The surface considered here, on a DUF2188 domain-containing protein from the Rhizobium/Agrobacterium group, poses a mixed chemical problem. Aromatic side chains on its strands lie near acidic ones on a helix and a loop, so a binder has to cover nonpolar surface without stranding charges away from water. All structures and binding effects described below are computed, and none is measured.

The target sequence, possibly one domain of the protein, is: MPRAFTSISIFAFDLDDRGQPVRAWKTVYDGGEAEAVEEAKAAARSHAGALVVKREGHPVVGEEGDPIVVFQSGKIGDFD

The starting binder, a 124-residue nanobody, is: QVQLVESGGGLVQAGGSLRLSCAASGRTSSISIMGWFRQAPGKEREFVAAIRWSRGITYYADSVKGRFTISRDNAKNTVYLQMNSLKPEDTAVYYCAAKVRPGVGLRSGDFDYWGQGTQVTVSS

Numbering is sequential along each chain and follows no antibody scheme. Mutations are always in the binder, and each variant is compared with the working design, the best so far. The starting nanobody has no reliably modelled position on the target.

Given G103->A in CDR3, the model would expect binding that is greatly improved. The nanobody now settles on the target, with A103 just grazing helix residue A42. So slight a contact hardly explains the gain; alanine, being less flexible than glycine, may instead steady the loop. This variant becomes the working design.

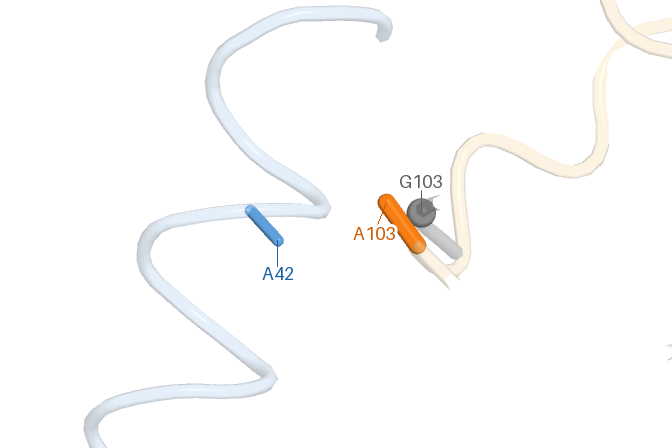
G103->A beside target A42, with the old side chain in gray, the new one in orange and target residues in blue. Each close-up shows one of several predicted models, with close polar atoms joined by dashes; the text follows the consensus of the predictions, so the two can differ.

The thing to know about combining I57->T and Y59->F in CDR2 with V104->F in CDR3 is that it is predicted to weaken the interaction severely. In the working design, I57 rests on target Y29, Y59 lies against W25 and T27 and hydrogen-bonds to E39, and V104 touches W25, E39 and A43. The variant has no dependable placement, and the three effects cannot be separated.

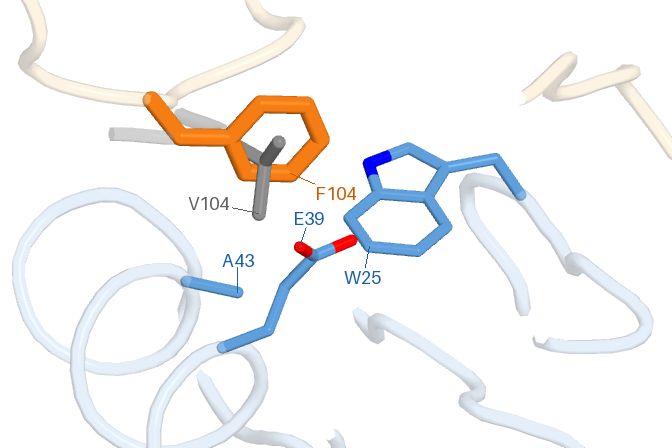
V104->F overlaid on the earlier pose, with target W25, E39 and A43.

Binding is next assessed for V104->F alone, and the variant is predicted to bind far less strongly than the working design. Again no clear complex emerges. In this background, the space that valine occupies between target W25 and the helix may not accommodate a phenyl ring.

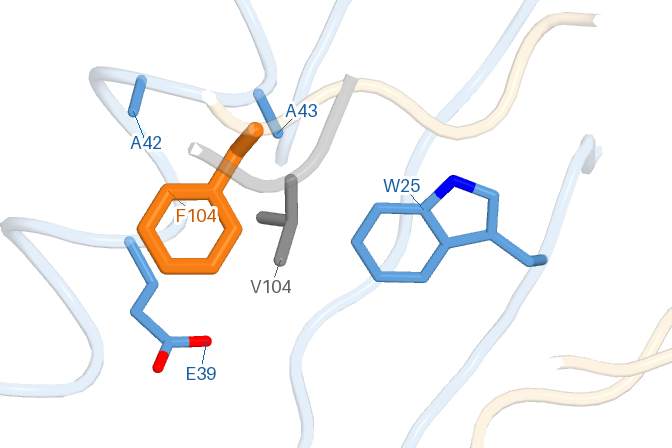
V104->F with target W25, E39, A42 and A43.

With I57->T and V104->F together, the model expects sharply diminished binding. The docking is still uncertain, so a smaller, more polar neighbor for target Y29 does not compensate for the ring at binder position 104.

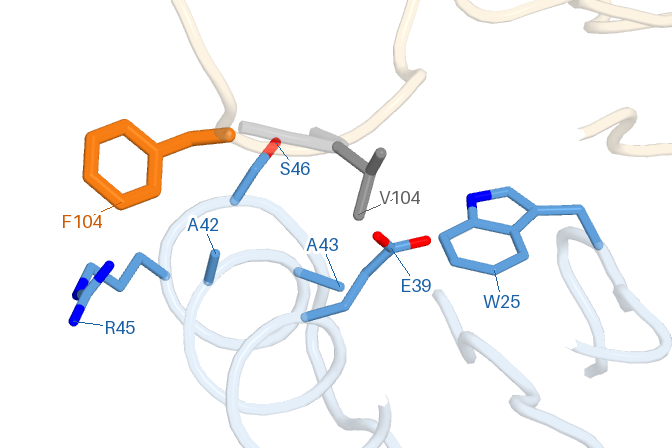
V104->F overlaid on the earlier pose, with target W25, E39, A43 and nearby helix residues.

The mutation I57->T by itself is predicted to leave the interaction about where it was. Isoleucine's packing against target Y29 gives way to a hydrogen bond from threonine to D30, apparently an even trade. The working design keeps I57.

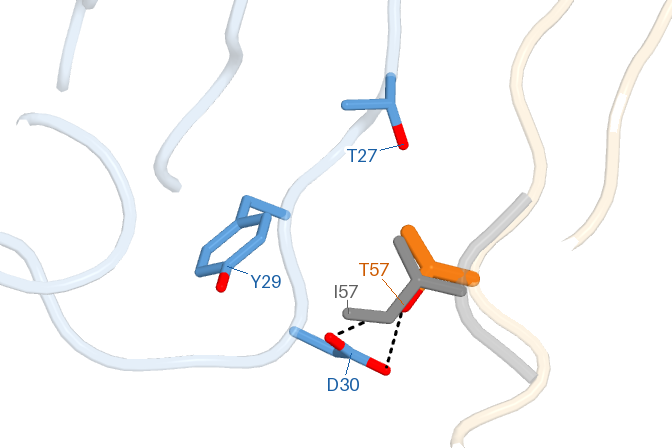
I57->T with target T27, Y29 and D30.

For the variant carrying I57->T, T58->Q and R101->Q, the prediction is stronger binding than the working design. Binder T57 now both touches target Y29 and hydrogen-bonds to D30. Q58 retains the backbone hydrogen bond that T58 makes to target T27, and position 101 in CDR3 has no persistent contact before or after. Since I57->T alone is neutral, one or both glutamines probably contribute, perhaps indirectly. All three mutations are carried forward.

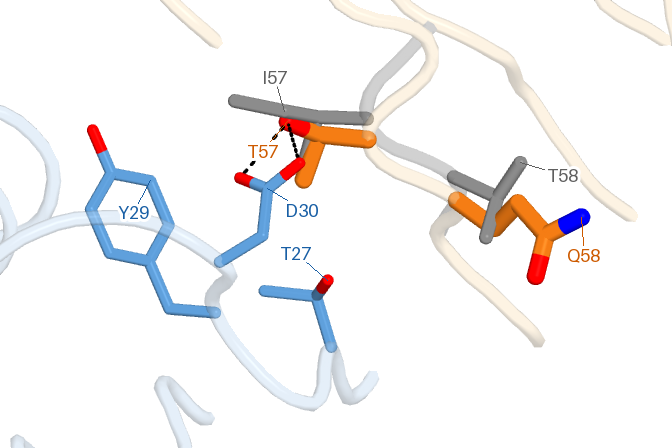
I57->T and T58->Q with target T27, Y29 and D30.

Given V104->F and S108->P, the model would expect binding that is much diminished. The valine's contacts with target W25, E39 and A43 are lost along with any well-defined pose. Binder S108 has no lasting target contact, but proline could distort CDR3, so either mutation may be responsible.

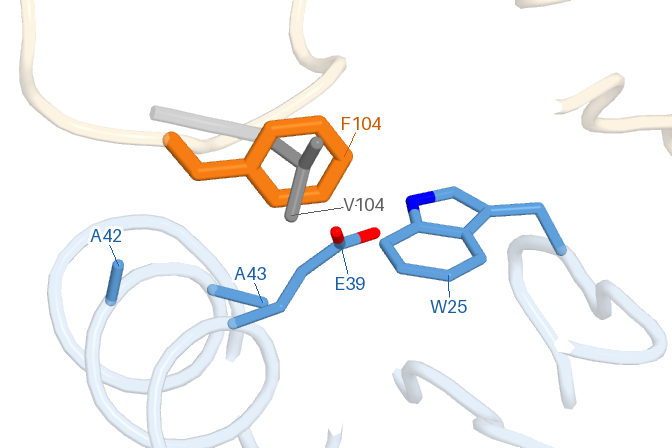
V104->F with target W25, E39, A42 and A43.

Pairing Y59->A with R107->S is predicted to weaken the interaction greatly, leaving no convincing complex. Alanine cannot reproduce the tyrosine's cover of target W25 and T27 or its hydrogen bond to E39, and serine is much shorter than the arginine that leans on target H47. Both truncations plausibly cost contact surface.

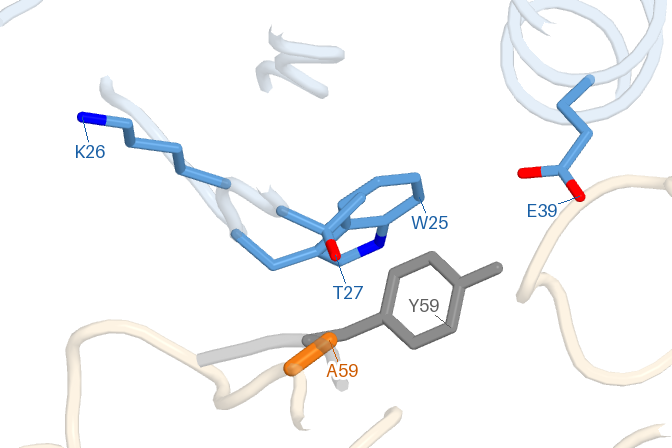
Y59->A with target W25, K26, T27 and E39.

When V104->Y and L106->V are assessed together, the variant is computed to bind far less strongly and cannot be placed reliably. Tyrosine brings bulk and a hydroxyl to the valine's nonpolar seat. Binder L106 rests on target W25 and makes a backbone hydrogen bond to H47, an arrangement that a shorter, beta-branched residue might disturb.

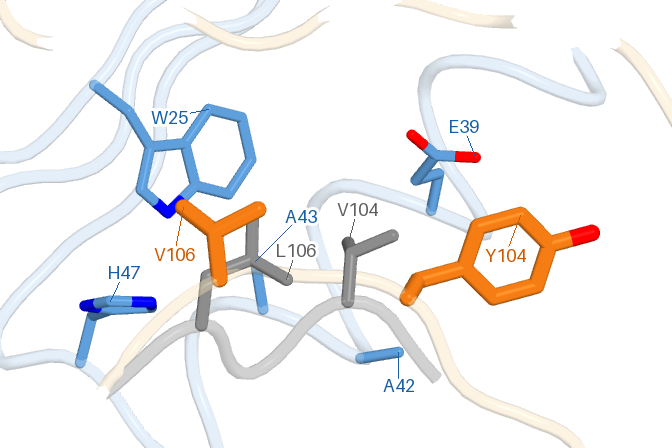
V104->Y and L106->V overlaid on the earlier pose, with target W25, E39, A43 and H47.

Given Y59->F and V104->F, the model would expect binding that is improved. Binder F59 stays on target W25 and T27 but gives up the hydrogen bond to E39. F104 keeps W25 and E39, leaves A43, and reaches I10 and Y29, extending the hydrophobic contact across the strands. Both mutations join the working design.

Removing the tyrosine hydroxyl may make room for the new ring, but that cannot be the whole explanation. The same pair fares very badly in the earlier variant with I57->T, which differs only in lacking Q58 and Q101. The benefit therefore appears to depend on at least one of those glutamines, for reasons the contacts do not reveal.

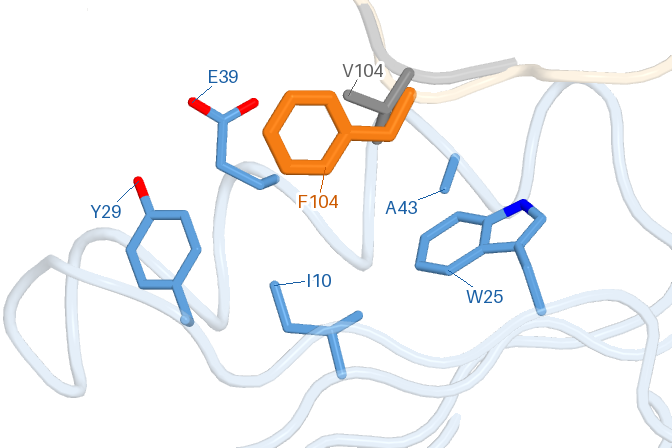
V104->F with target I10, W25, Y29, E39 and A43.

What matters about F59->L with L106->I is that the pair is predicted to weaken the interaction drastically. Both binder positions normally touch target W25, and the variant finds no settled orientation. Hydrophobicity is conserved, which points to shape: leucine lacks the flat face of phenylalanine, and isoleucine branches closer to the backbone than leucine.

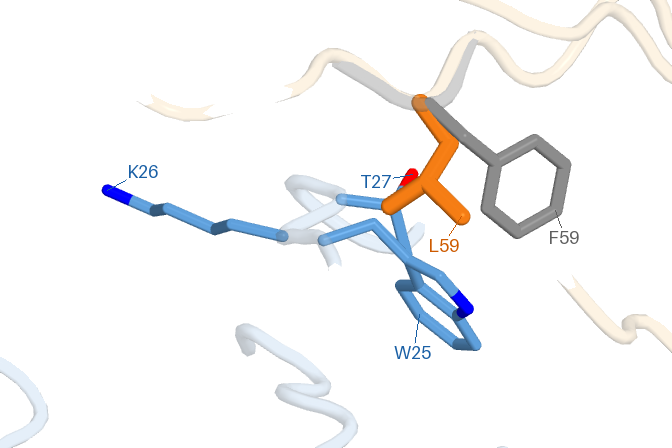
F59->L overlaid on the earlier pose, with target W25, K26 and T27.

The variant with F104->S, L106->P and R107->Q is expected to bind far less strongly than the working design, and its docking is unresolved. Serine removes the ring spanning target I10, W25, Y29 and E39. Proline constrains the backbone where it hydrogen-bonds to target H47, and glutamine replaces an arginine now lying against D14 and H47. Any of these could be costly.

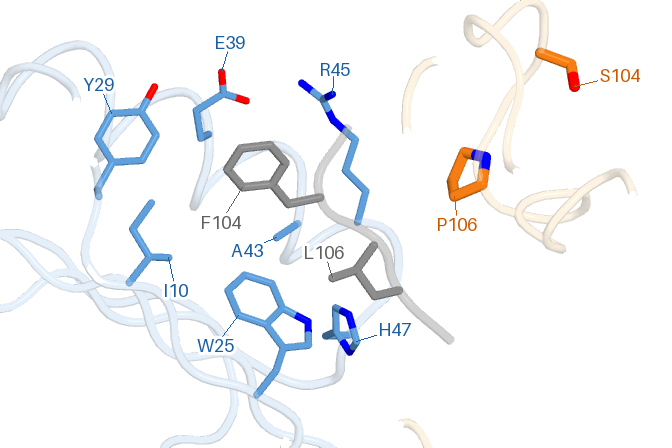
F104->S and L106->P overlaid on the earlier pose, with target I10, W25, Y29, E39 and H47.

Given L106->F, the model would expect binding that is essentially unaltered. Phenylalanine preserves both the packing on target W25 and the backbone hydrogen bond to H47. Elsewhere, binder T57 gains packing against target D30, while binder R107 loses its contact with H47. The position seems to tolerate a larger hydrophobic group without profiting from it, and L106 stays.

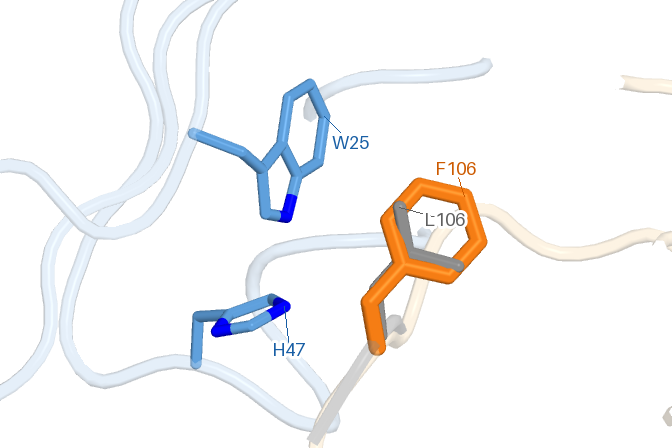
L106->F with target W25 and H47.

The combination of F104->V and L106->M is predicted to weaken the interaction substantially, although a bound pose survives. Binder M106 makes the same contacts as leucine, whereas V104 touches target W25 and E39 but no longer reaches I10 or Y29. The lost aromatic coverage is the likelier cause, though methionine is not tested separately.

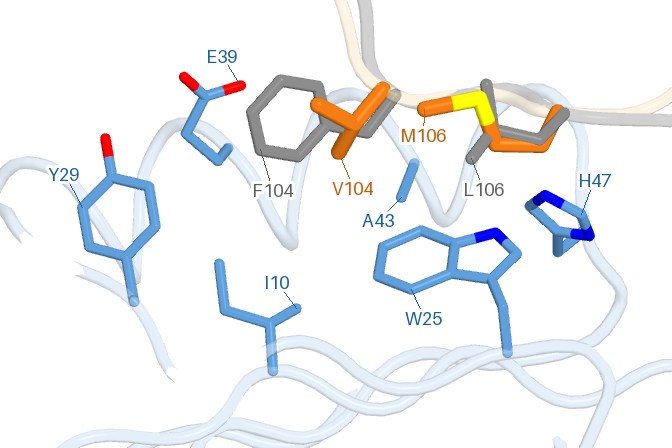
F104->V and L106->M with target I10, W25, Y29, E39 and H47.

With R52->S, T57->H and D110->S under assessment, the variant is predicted to bind far less strongly, with no trustworthy pose. Three polar links change at once: the salt bridge from binder R52 to target E39, the hydrogen bond from T57 to target D30, and that from D110 to target S46. Histidine may also crowd target T27, against which the threonine sits. Their separate costs are unknown.

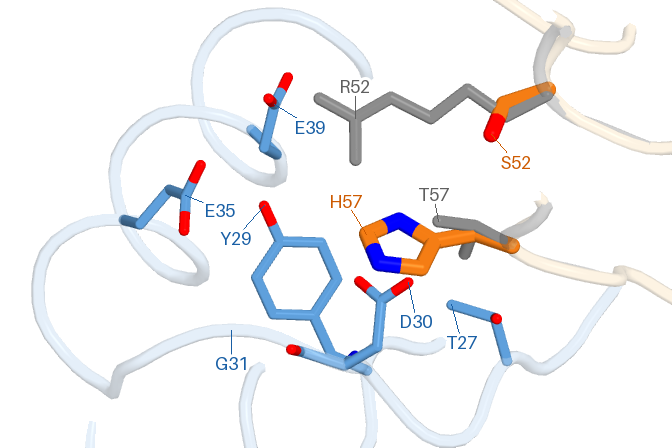
T57->H and R52->S overlaid on the earlier pose, with target T27, D30, E35 and E39.

Given R52->P and F104->H, the model would expect binding that is greatly diminished, and it produces no credible complex. Proline removes the charge partner of target E39 and may deform CDR2. Histidine keeps a ring at binder position 104, but a more polar one, probably less suited to target I10, W25 and Y29.

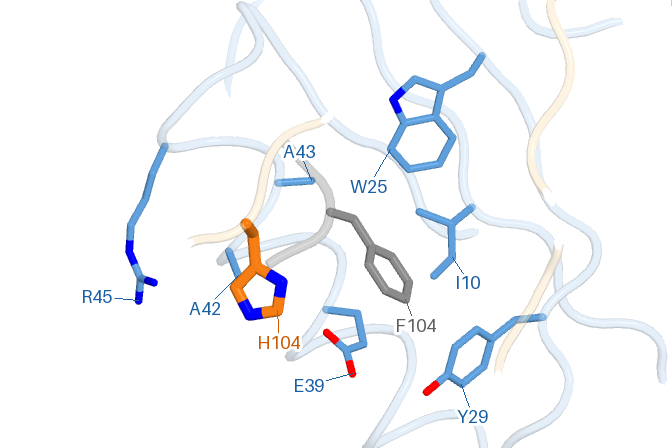
F104->H overlaid on the earlier pose, with target I10, W25, Y29 and E39.

The best design overall carries I57->T, T58->Q, Y59->F, R101->Q, G103->A and V104->F. It has a confidently modelled interface and is predicted to bind far more strongly than the starting nanobody.

Its sequence is: QVQLVESGGGLVQAGGSLRLSCAASGRTSSISIMGWFRQAPGKEREFVAAIRWSRGTQFYADSVKGRFTISRDNAKNTVYLQMNSLKPEDTAVYYCAAKVQPAFGLRSGDFDYWGQGTQVTVSS

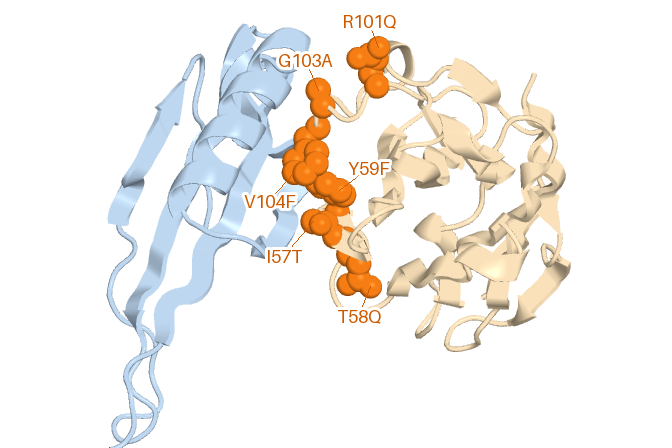
The final complex, with the target in pale blue, the binder in pale orange and side chains that differ from the start as orange spheres.

For this target, the predictions favor a hydrophobic cluster around W25, supplied by binder F59, F104, L106 and framework residue F47. They favor an aromatic ring at position 59, leucine or phenylalanine at 106, and alanine over glycine at 103. Phenylalanine at 104 extends the cluster to target I10 and Y29, but is favored only in the company of F59, T57, Q58 and Q101.

Around this core, the modelled interface pairs binder R52 with target E39, R55 with D30 and E35, and D62 with R23. Binder T57 and D110 hydrogen-bond to target D30 and S46, and R107 lies against D14 and H47. Backbone hydrogen bonds join binder Q58, Y60 and L106 to target T27, K26 and H47, respectively. Binder K65 sits near the like charge of target K26, a possible liability that remains untested.

The predictions disfavor variants that lose the ring at 59, put polar groups at 104, place beta-branched residues at 106, introduce proline into the binding loops or remove R52. Those warnings all come from combined mutations, so they apply most firmly to the combinations examined.